Substitutions in an antibody designed against methylmalonyl-CoA epimerase

Target, a bacterial methylmalonyl-CoA epimerase: MFNKFHHIGVAVKDMDAAIALYESMGAKLLARETSADGATDLAMLDLGGDLIEPISPISEDSPLAKFIEERGEGLHHVAFDVKNIDGVLADMKAQGFELIDEKSRPGFGGHLIAFIKPKSTMGTLWELVEDV

Starting antibody Fv: VH: QVQLVQSGAEVKKPGSSVKVSCKASGGTVSSYKISWVRQAPGQGLEYLGWIVFRNGKAKYNEKFKGRVTITADKSTSTAYMELSSLRSEDTAVYYCARRALSSSKKPTWRLYWGQGTMVTVSS VL: DVVMTQSPLSLPVTLGQPASISCRSSQSYLDDDGYYYLYWFQQRPGQSPRRLIYKASKRDSGVPDRFSGSGSGTDFTLKISRVEAEDVGVYYCMQLLLGVWTFGQGTKLEIK

Modelled complex:
């Protein structure tokens, strides 16, 4: 069902500081962008072939804003590489998983993404990613 | 601590353009959004659009698409709203606004407004 | 396009009496956490708008507890339990949807 690990997402208050921290440890910034609604700042860093995605709220309408207000900075989600993401979502729903996203949508870099409710995944927020 | 200071009042003729500035200070500066709103005399609030300061990504109210341009200058921490092809109904107070997470131990999202810029369009 | 409709547009109230303002959205948006990004603003004459209520029902810092917000779906209400002289002004609802702000027409609150 899943092909491989894709990345970890980490919630941060200060994106510039987070990027500088990971770069000081040897990570390389691959890309940085703003979500379509202007609410979330996103970055992708490569450390030895493994990906780290710092995410930071720009405004309170980012889904991330509540996470930071309640839990602070830290690990936010894990992401898995999949093929045929909408097919995987349908299969997971048929197996009894509760979905946040019923269909895939464009995410970072224009790749297709979908989130799974943590209730179905032992409390960890899962993201499915299909590279396009 | 977060402060938005706008440029002064302007009087313009129909068909011309106006460019209102909004200088931001305080708070975390690397990635924030400036929104623009106007209010005609005796009328309600009307949204124009926003810009993300770091990269200049902007989005406009479709009503004003083609007449409004929102830009930012990181070196001066200043956002700009330019409205072209001015008409008498564009007479309004123009506001910039910023949402920011407070720097307290228990941070909350707050909304900060500029003082407003009166733009008068008269023949 | 989202349309926000307020009623009444003019609200004369006797000092010390309750006031209620309705706001209806043509399109509701409920986030994944069950919140509506619905706001109430107060604008006193000659001043910038002041946020009173966010996420439909949460009071902003420094807002007196006589102000309360409620509602769900497309129908929302701002209540003032006892109107004071300082409450004179125009009240706006606003919905935030996909980064776009949509305001109601405003309700002018006046003391009789």

The target site includes a strand and loop from Arg32 to Gly38, nearby Asp41, a loop from Pro57 to Asp61, a helix bearing Ala65 to Glu69, and the stretch from Lys13 to Asp16. Antibody residues are marked heavy or light and numbered sequentially along each chain. Each mutant is compared with the parent sequence, the best design so far. All structures and binding effects come from computation, not measurement.

Consider heavy Lys33 to Gly, heavy Arg54 to Ile and light Tyr39 to Leu. Do they raise, lower or preserve predicted binding?

Result: They lower it sharply. In the parent, heavy Lys33 hydrogen-bonds to the target's Asp37 backbone, heavy Arg54 forms a salt bridge with target Asp41, and light Tyr39 hydrogen-bonds to target Glu60. None of the replacements has a polar side chain to do this work, but the mutant cannot be placed reliably and no single cause is isolated.

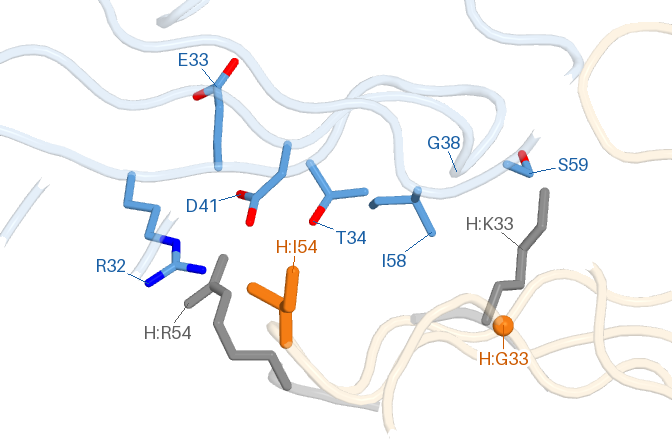
Heavy Arg54 to Ile and Lys33 to Gly are overlaid on the parent pose near target Arg32, Gly38 and Asp41, with old side chains gray, new ones orange and target residues blue. The close-ups each come from a single predicted structure, whose polar contacts are dashed; a bond that most other predictions lack is treated as absent in the text.

Is heavy Thr28 to His expected to weaken or strengthen the association?

Result: It weakens it greatly, leaving the modelled pose uncertain. The threonine only grazes target Asp14, so its contacts do not explain a loss this large.

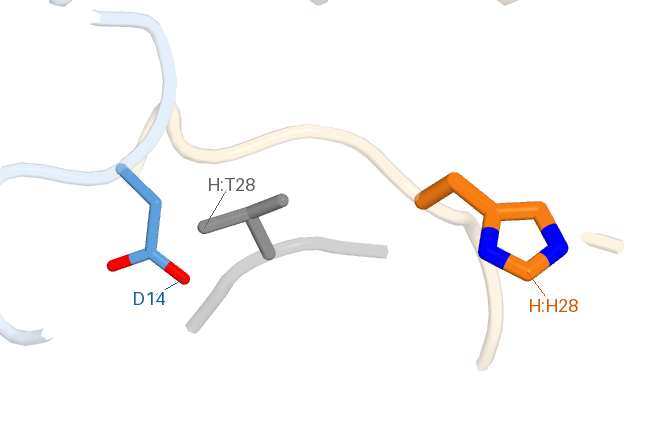
Heavy Thr28 to His is overlaid on the parent pose beside target Asp14.

Does light Leu96 to Phe outperform the parent sequence in predicted binding?

Result: No, it underperforms by a wide margin. The leucine rests against target Asp61. A larger, rigid ring may not fit there, though there is no dependable pose to confirm this.

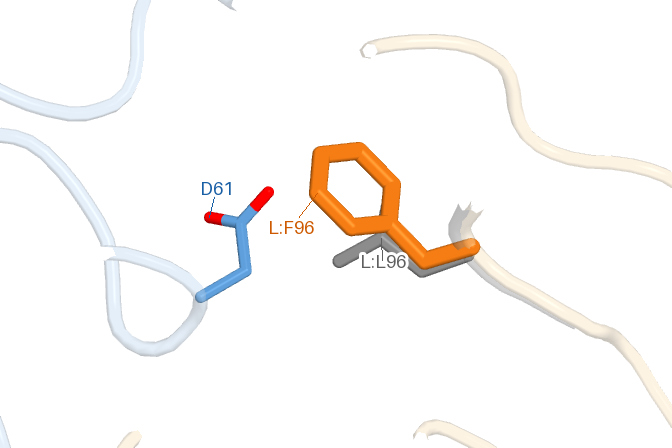
Light Leu96 to Phe is overlaid on the parent pose beside target Asp61.

How do heavy Ser31 to Gly and light Tyr35 to Gln look for binding?

Result: Poor; predicted binding deteriorates severely, with no clear docking position. Glycine removes the hydroxyl that bonds to target Asp41, and glutamine replaces a tyrosine that lies against target Lys66 and hydrogen-bonds to it. Either loss could be responsible.

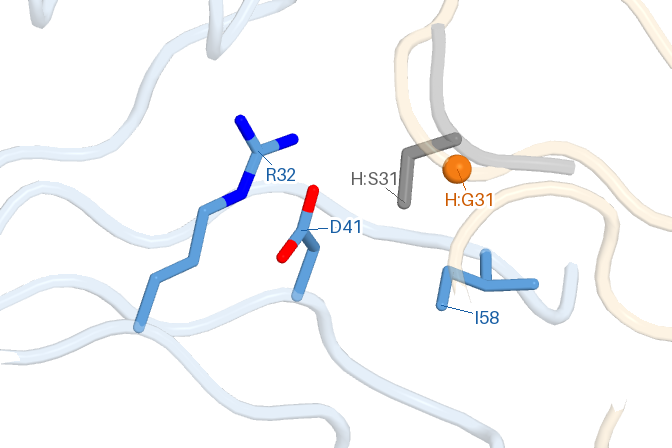
Heavy Ser31 to Gly is shown with target Arg32, Asp41 and Ile58.

A colleague expects heavy Lys57 to Ser with heavy Trp109 to Tyr to bind more poorly than the parent sequence. Does the prediction agree?

Result: Yes, far more poorly. The lysine bonds to the target backbone at Thr34 and Ser35, while the tryptophan covers target Pro57 through Glu60 and Ala65. Serine may be too short, or tyrosine may fit badly; the mutant's placement is too uncertain to tell.

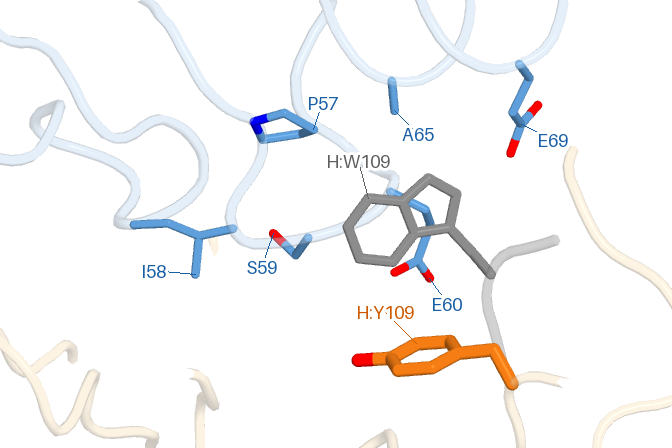
Heavy Trp109 to Tyr is overlaid on the parent pose near target Pro57 to Glu60 and Ala65.

Consider heavy Asn55 to His, heavy Leu101 to Met and light Leu98 to Asn. Does modelled binding rise, fall or hold?

Result: It falls steeply, and no trustworthy pose emerges. In the parent, heavy Asn55 hydrogen-bonds to target Thr34, heavy Leu101 has no steady contact, and light Leu98 just brushes target Asp37. Disturbing that hydrogen bond is plausible as a cause, but unproven.

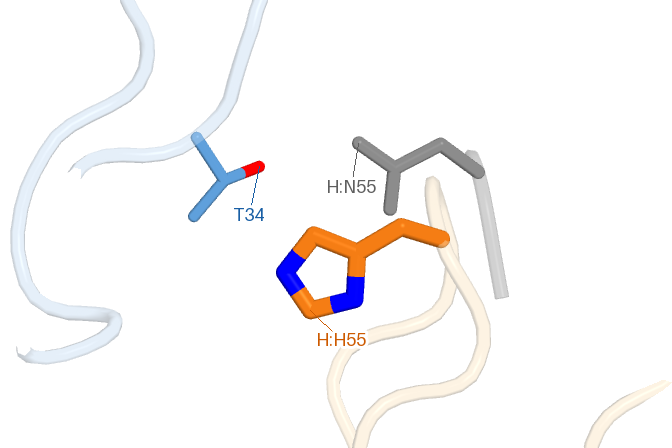
Heavy Asn55 to His is shown with target Thr34.

Do heavy Arg54 to His, Arg99 to Glu and Trp109 to Phe weaken or strengthen the predicted association?

Result: They strengthen it greatly, and all three enter the parent sequence. Heavy His54 gives up the salt bridge to target Asp41 but replaces a close like-charge pairing with target Arg32 by a hydrogen bond. Heavy Glu99 trades a salt bridge with target Glu60 for a bond to its backbone, and touches target Ser59. Heavy Phe109 covers the same residues as the tryptophan. Relief of repulsion may help, but the credit cannot be divided.

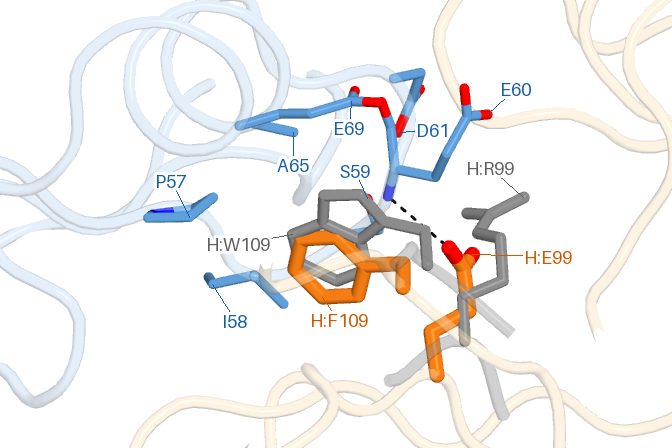
Heavy Trp109 to Phe and Arg99 to Glu are shown with target Pro57 to Asp61 and Ala65.

Is it correct that heavy Ser30 to Asp outperforms the parent sequence in computed binding?

Result: No, it is on par, and serine stays. The serine's hydrogen bonds to target Asp14 and the Asp16 backbone give way to a like-charge approach to Asp16. Heavy Val29 newly touches target Asp14, which may compensate.

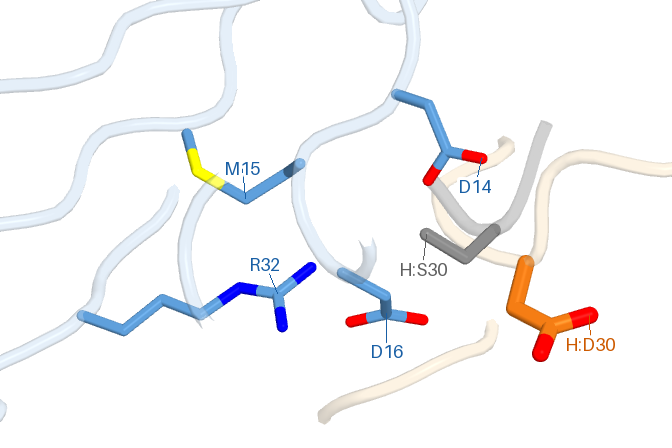
Heavy Ser30 to Asp is shown with target Asp14, Met15 and Asp16.

How do heavy Asn55 to Asp and light Leu30 to Val look for binding?

Result: Promising; predicted binding improves, and both are kept. Heavy Asp55 retains the hydrogen bond to target Thr34, while neighbouring heavy His54 shifts its bond from target Arg32 to Thr34 and meets target Asp41. Light position 30 has no steady contact before or after, though light Asp33 regains contact with target Lys66. The benefit may be indirect and could come from either substitution.

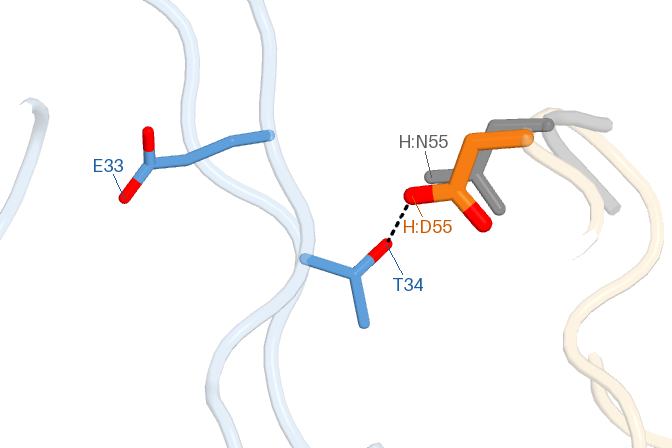
Heavy Asn55 to Asp is shown with target Glu33 and Thr34.

A colleague expects heavy Tyr32 to Ser to bind more poorly than the parent sequence. Is that the prediction?

Result: No, it is predicted to bind more strongly and is carried forward. Both side chains merely skim target Ile58. Nearby, heavy Thr28 gains a hydrogen bond to target Asp14, and heavy Ser30 exchanges its bonds along target Asp14 to Asp16 for one to the Asp16 side chain. The loop may settle more favorably.

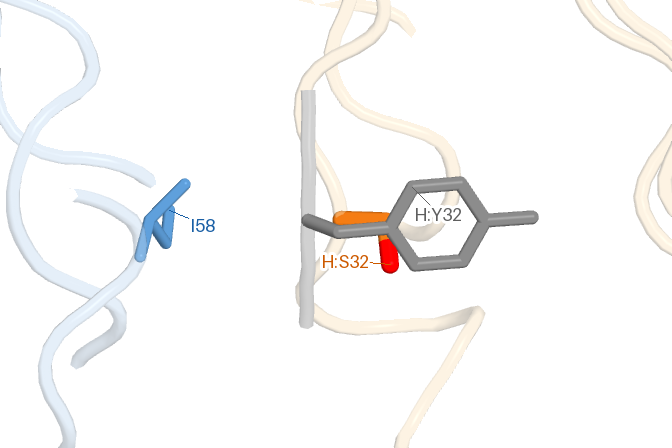
Heavy Tyr32 to Ser is shown with target Ile58.

Consider heavy Phe109 to Ser. Does it raise, lower or preserve expected binding?

Result: It lowers it, so phenylalanine stays. The ring spans target Pro57 through Glu60 and Ala65, whereas serine reaches only Glu60. Losing this broad nonpolar cover probably explains the decline.

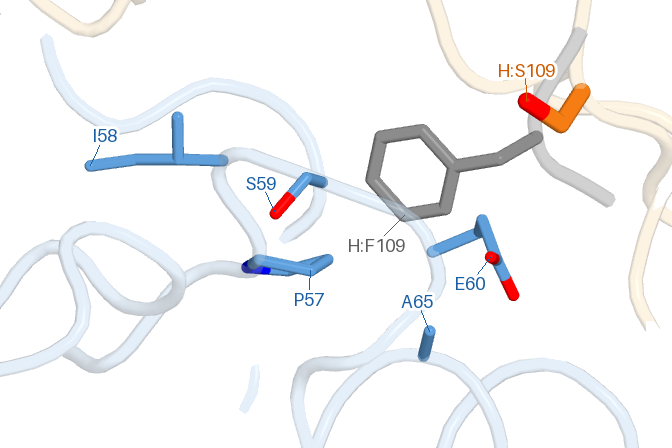
Heavy Phe109 to Ser is shown with target Pro57 to Glu60 and Ala65.

Does heavy Lys33 to Tyr weaken or strengthen the modelled association?

Result: It weakens it greatly, and lysine stays. In this parent, lysine hydrogen-bonds to target Ser59 and the Gly38 backbone, linking two target loops. A stiff, uncharged ring probably cannot stand in for the flexible amine, although the mutant's pose is unresolved.

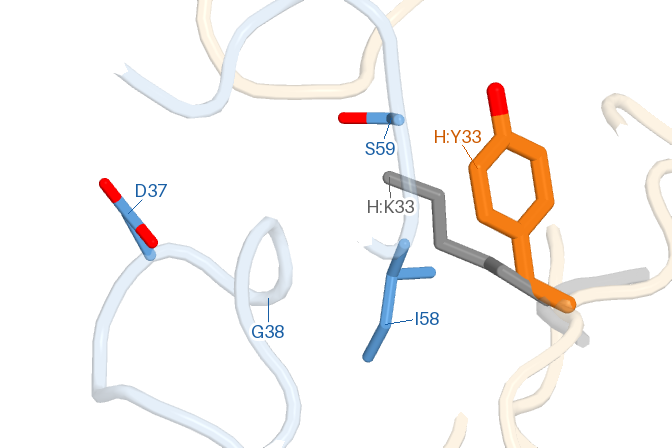
Heavy Lys33 to Tyr is shown with target Asp37, Gly38, Ile58 and Ser59.

Does heavy Ser32 to Trp with heavy Lys106 to Arg outperform the parent sequence in predicted binding?

Result: No, performance is comparable, and neither is kept. The lysine hardly reaches target Glu69, whereas arginine lies along target Glu69 to Arg71 and bonds to the Glu70 backbone. Tryptophan, like serine, only grazes target Ile58. The effects may cancel, or both may be small.

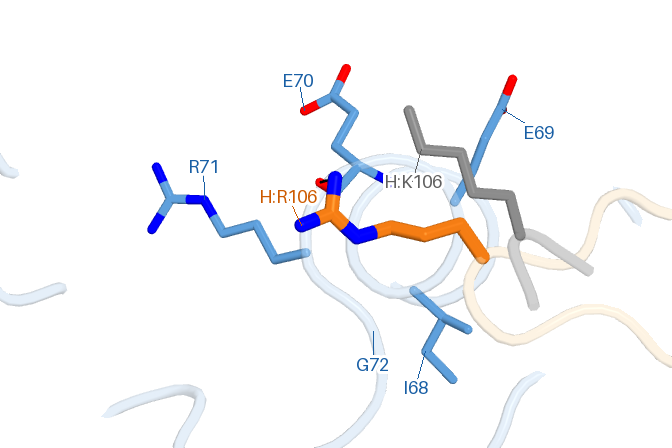
Heavy Lys106 to Arg is shown with target Glu69, Glu70 and Arg71.

How do heavy Ser32 to Phe, His54 to Asp and Glu99 to Thr look for binding?

Result: Poor; computed binding drops sharply, and the parent stands. Heavy Asp54 gains a salt bridge with target Arg32 but brings negative charge close to target Asp41 and loses histidine's hydrogen bonds. Heavy Thr99 loses the bond to the target's Glu60 backbone, and heavy Phe32 remains at the fringe of target Ile58. Repulsion and lost bonds may both contribute.

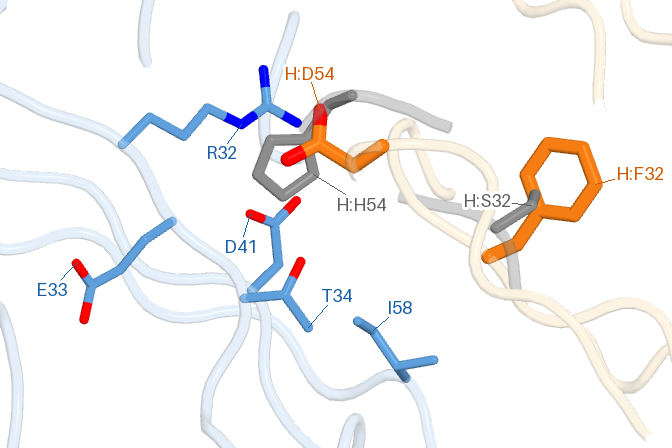
Heavy His54 to Asp and Ser32 to Phe are shown with target Arg32, Asp41 and Ile58.

A colleague expects heavy Leu101 to Ser, heavy Pro107 to Ile and light Tyr39 to Arg to reduce binding. Does the prediction agree?

Result: Yes, and none is kept. Heavy Ser101 loses leucine's contact with target Lys13. Heavy Ile107 also leaves that lysine, lying against target Pro57, Ala65, Ile68 and Glu69. Light Arg39 replaces a hydrogen bond and packing at target Glu60 with a salt bridge. Together, the new contacts apparently fail to repay those lost.

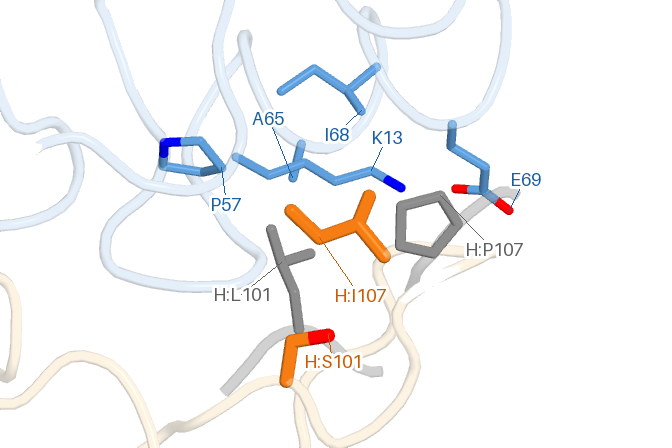
Heavy Pro107 to Ile and Leu101 to Ser are shown with target Lys13, Pro57 and Ile68.

The best design carries heavy Tyr32 to Ser, Arg54 to His, Asn55 to Asp, Arg99 to Glu and Trp109 to Phe, plus light Leu30 to Val. It is predicted to bind far better than the start, with a confidently modelled interface.

Its sequence: VH: QVQLVQSGAEVKKPGSSVKVSCKASGGTVSSSKISWVRQAPGQGLEYLGWIVFHDGKAKYNEKFKGRVTITADKSTSTAYMELSSLRSEDTAVYYCAREALSSSKKPTFRLYWGQGTMVTVSS VL: DVVMTQSPLSLPVTLGQPASISCRSSQSYVDDDGYYYLYWFQQRPGQSPRRLIYKASKRDSGVPDRFSGSGSGTDFTLKISRVEAEDVGVYYCMQLLLGVWTFGQGTKLEIK

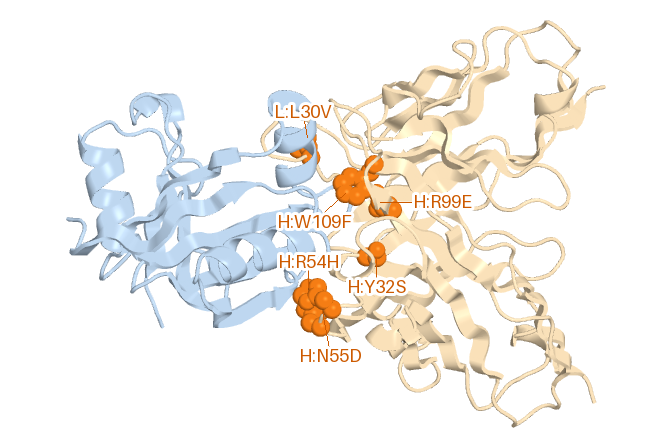
The final complex is shown with the target pale blue, the antibody pale orange and the substituted side chains as orange spheres.

The predictions favor a nonpolar aromatic ring at heavy 109 over the target's Pro57 to Glu60 loop, lysine at heavy 33 between target Gly38 and Ser59, and leucine at light 96 against target Asp61. Heavy 54 faces both target Arg32 and Asp41, so histidine appears to suit it better than either full charge. Heavy His54, Asp55 and Glu99 all supply hydrogen bonds, though each is favored only as part of a combination. At the edge, the predictions prefer heavy Thr28 to histidine and heavy Ser32 to tyrosine, and the best design keeps light Tyr35 and Tyr39 against target Lys66 and Glu60. The predictions argue against shrinking heavy 109 to serine, putting aromatic rings at heavy 28, heavy 33 or light 96, and assuming that another salt bridge will improve predicted binding.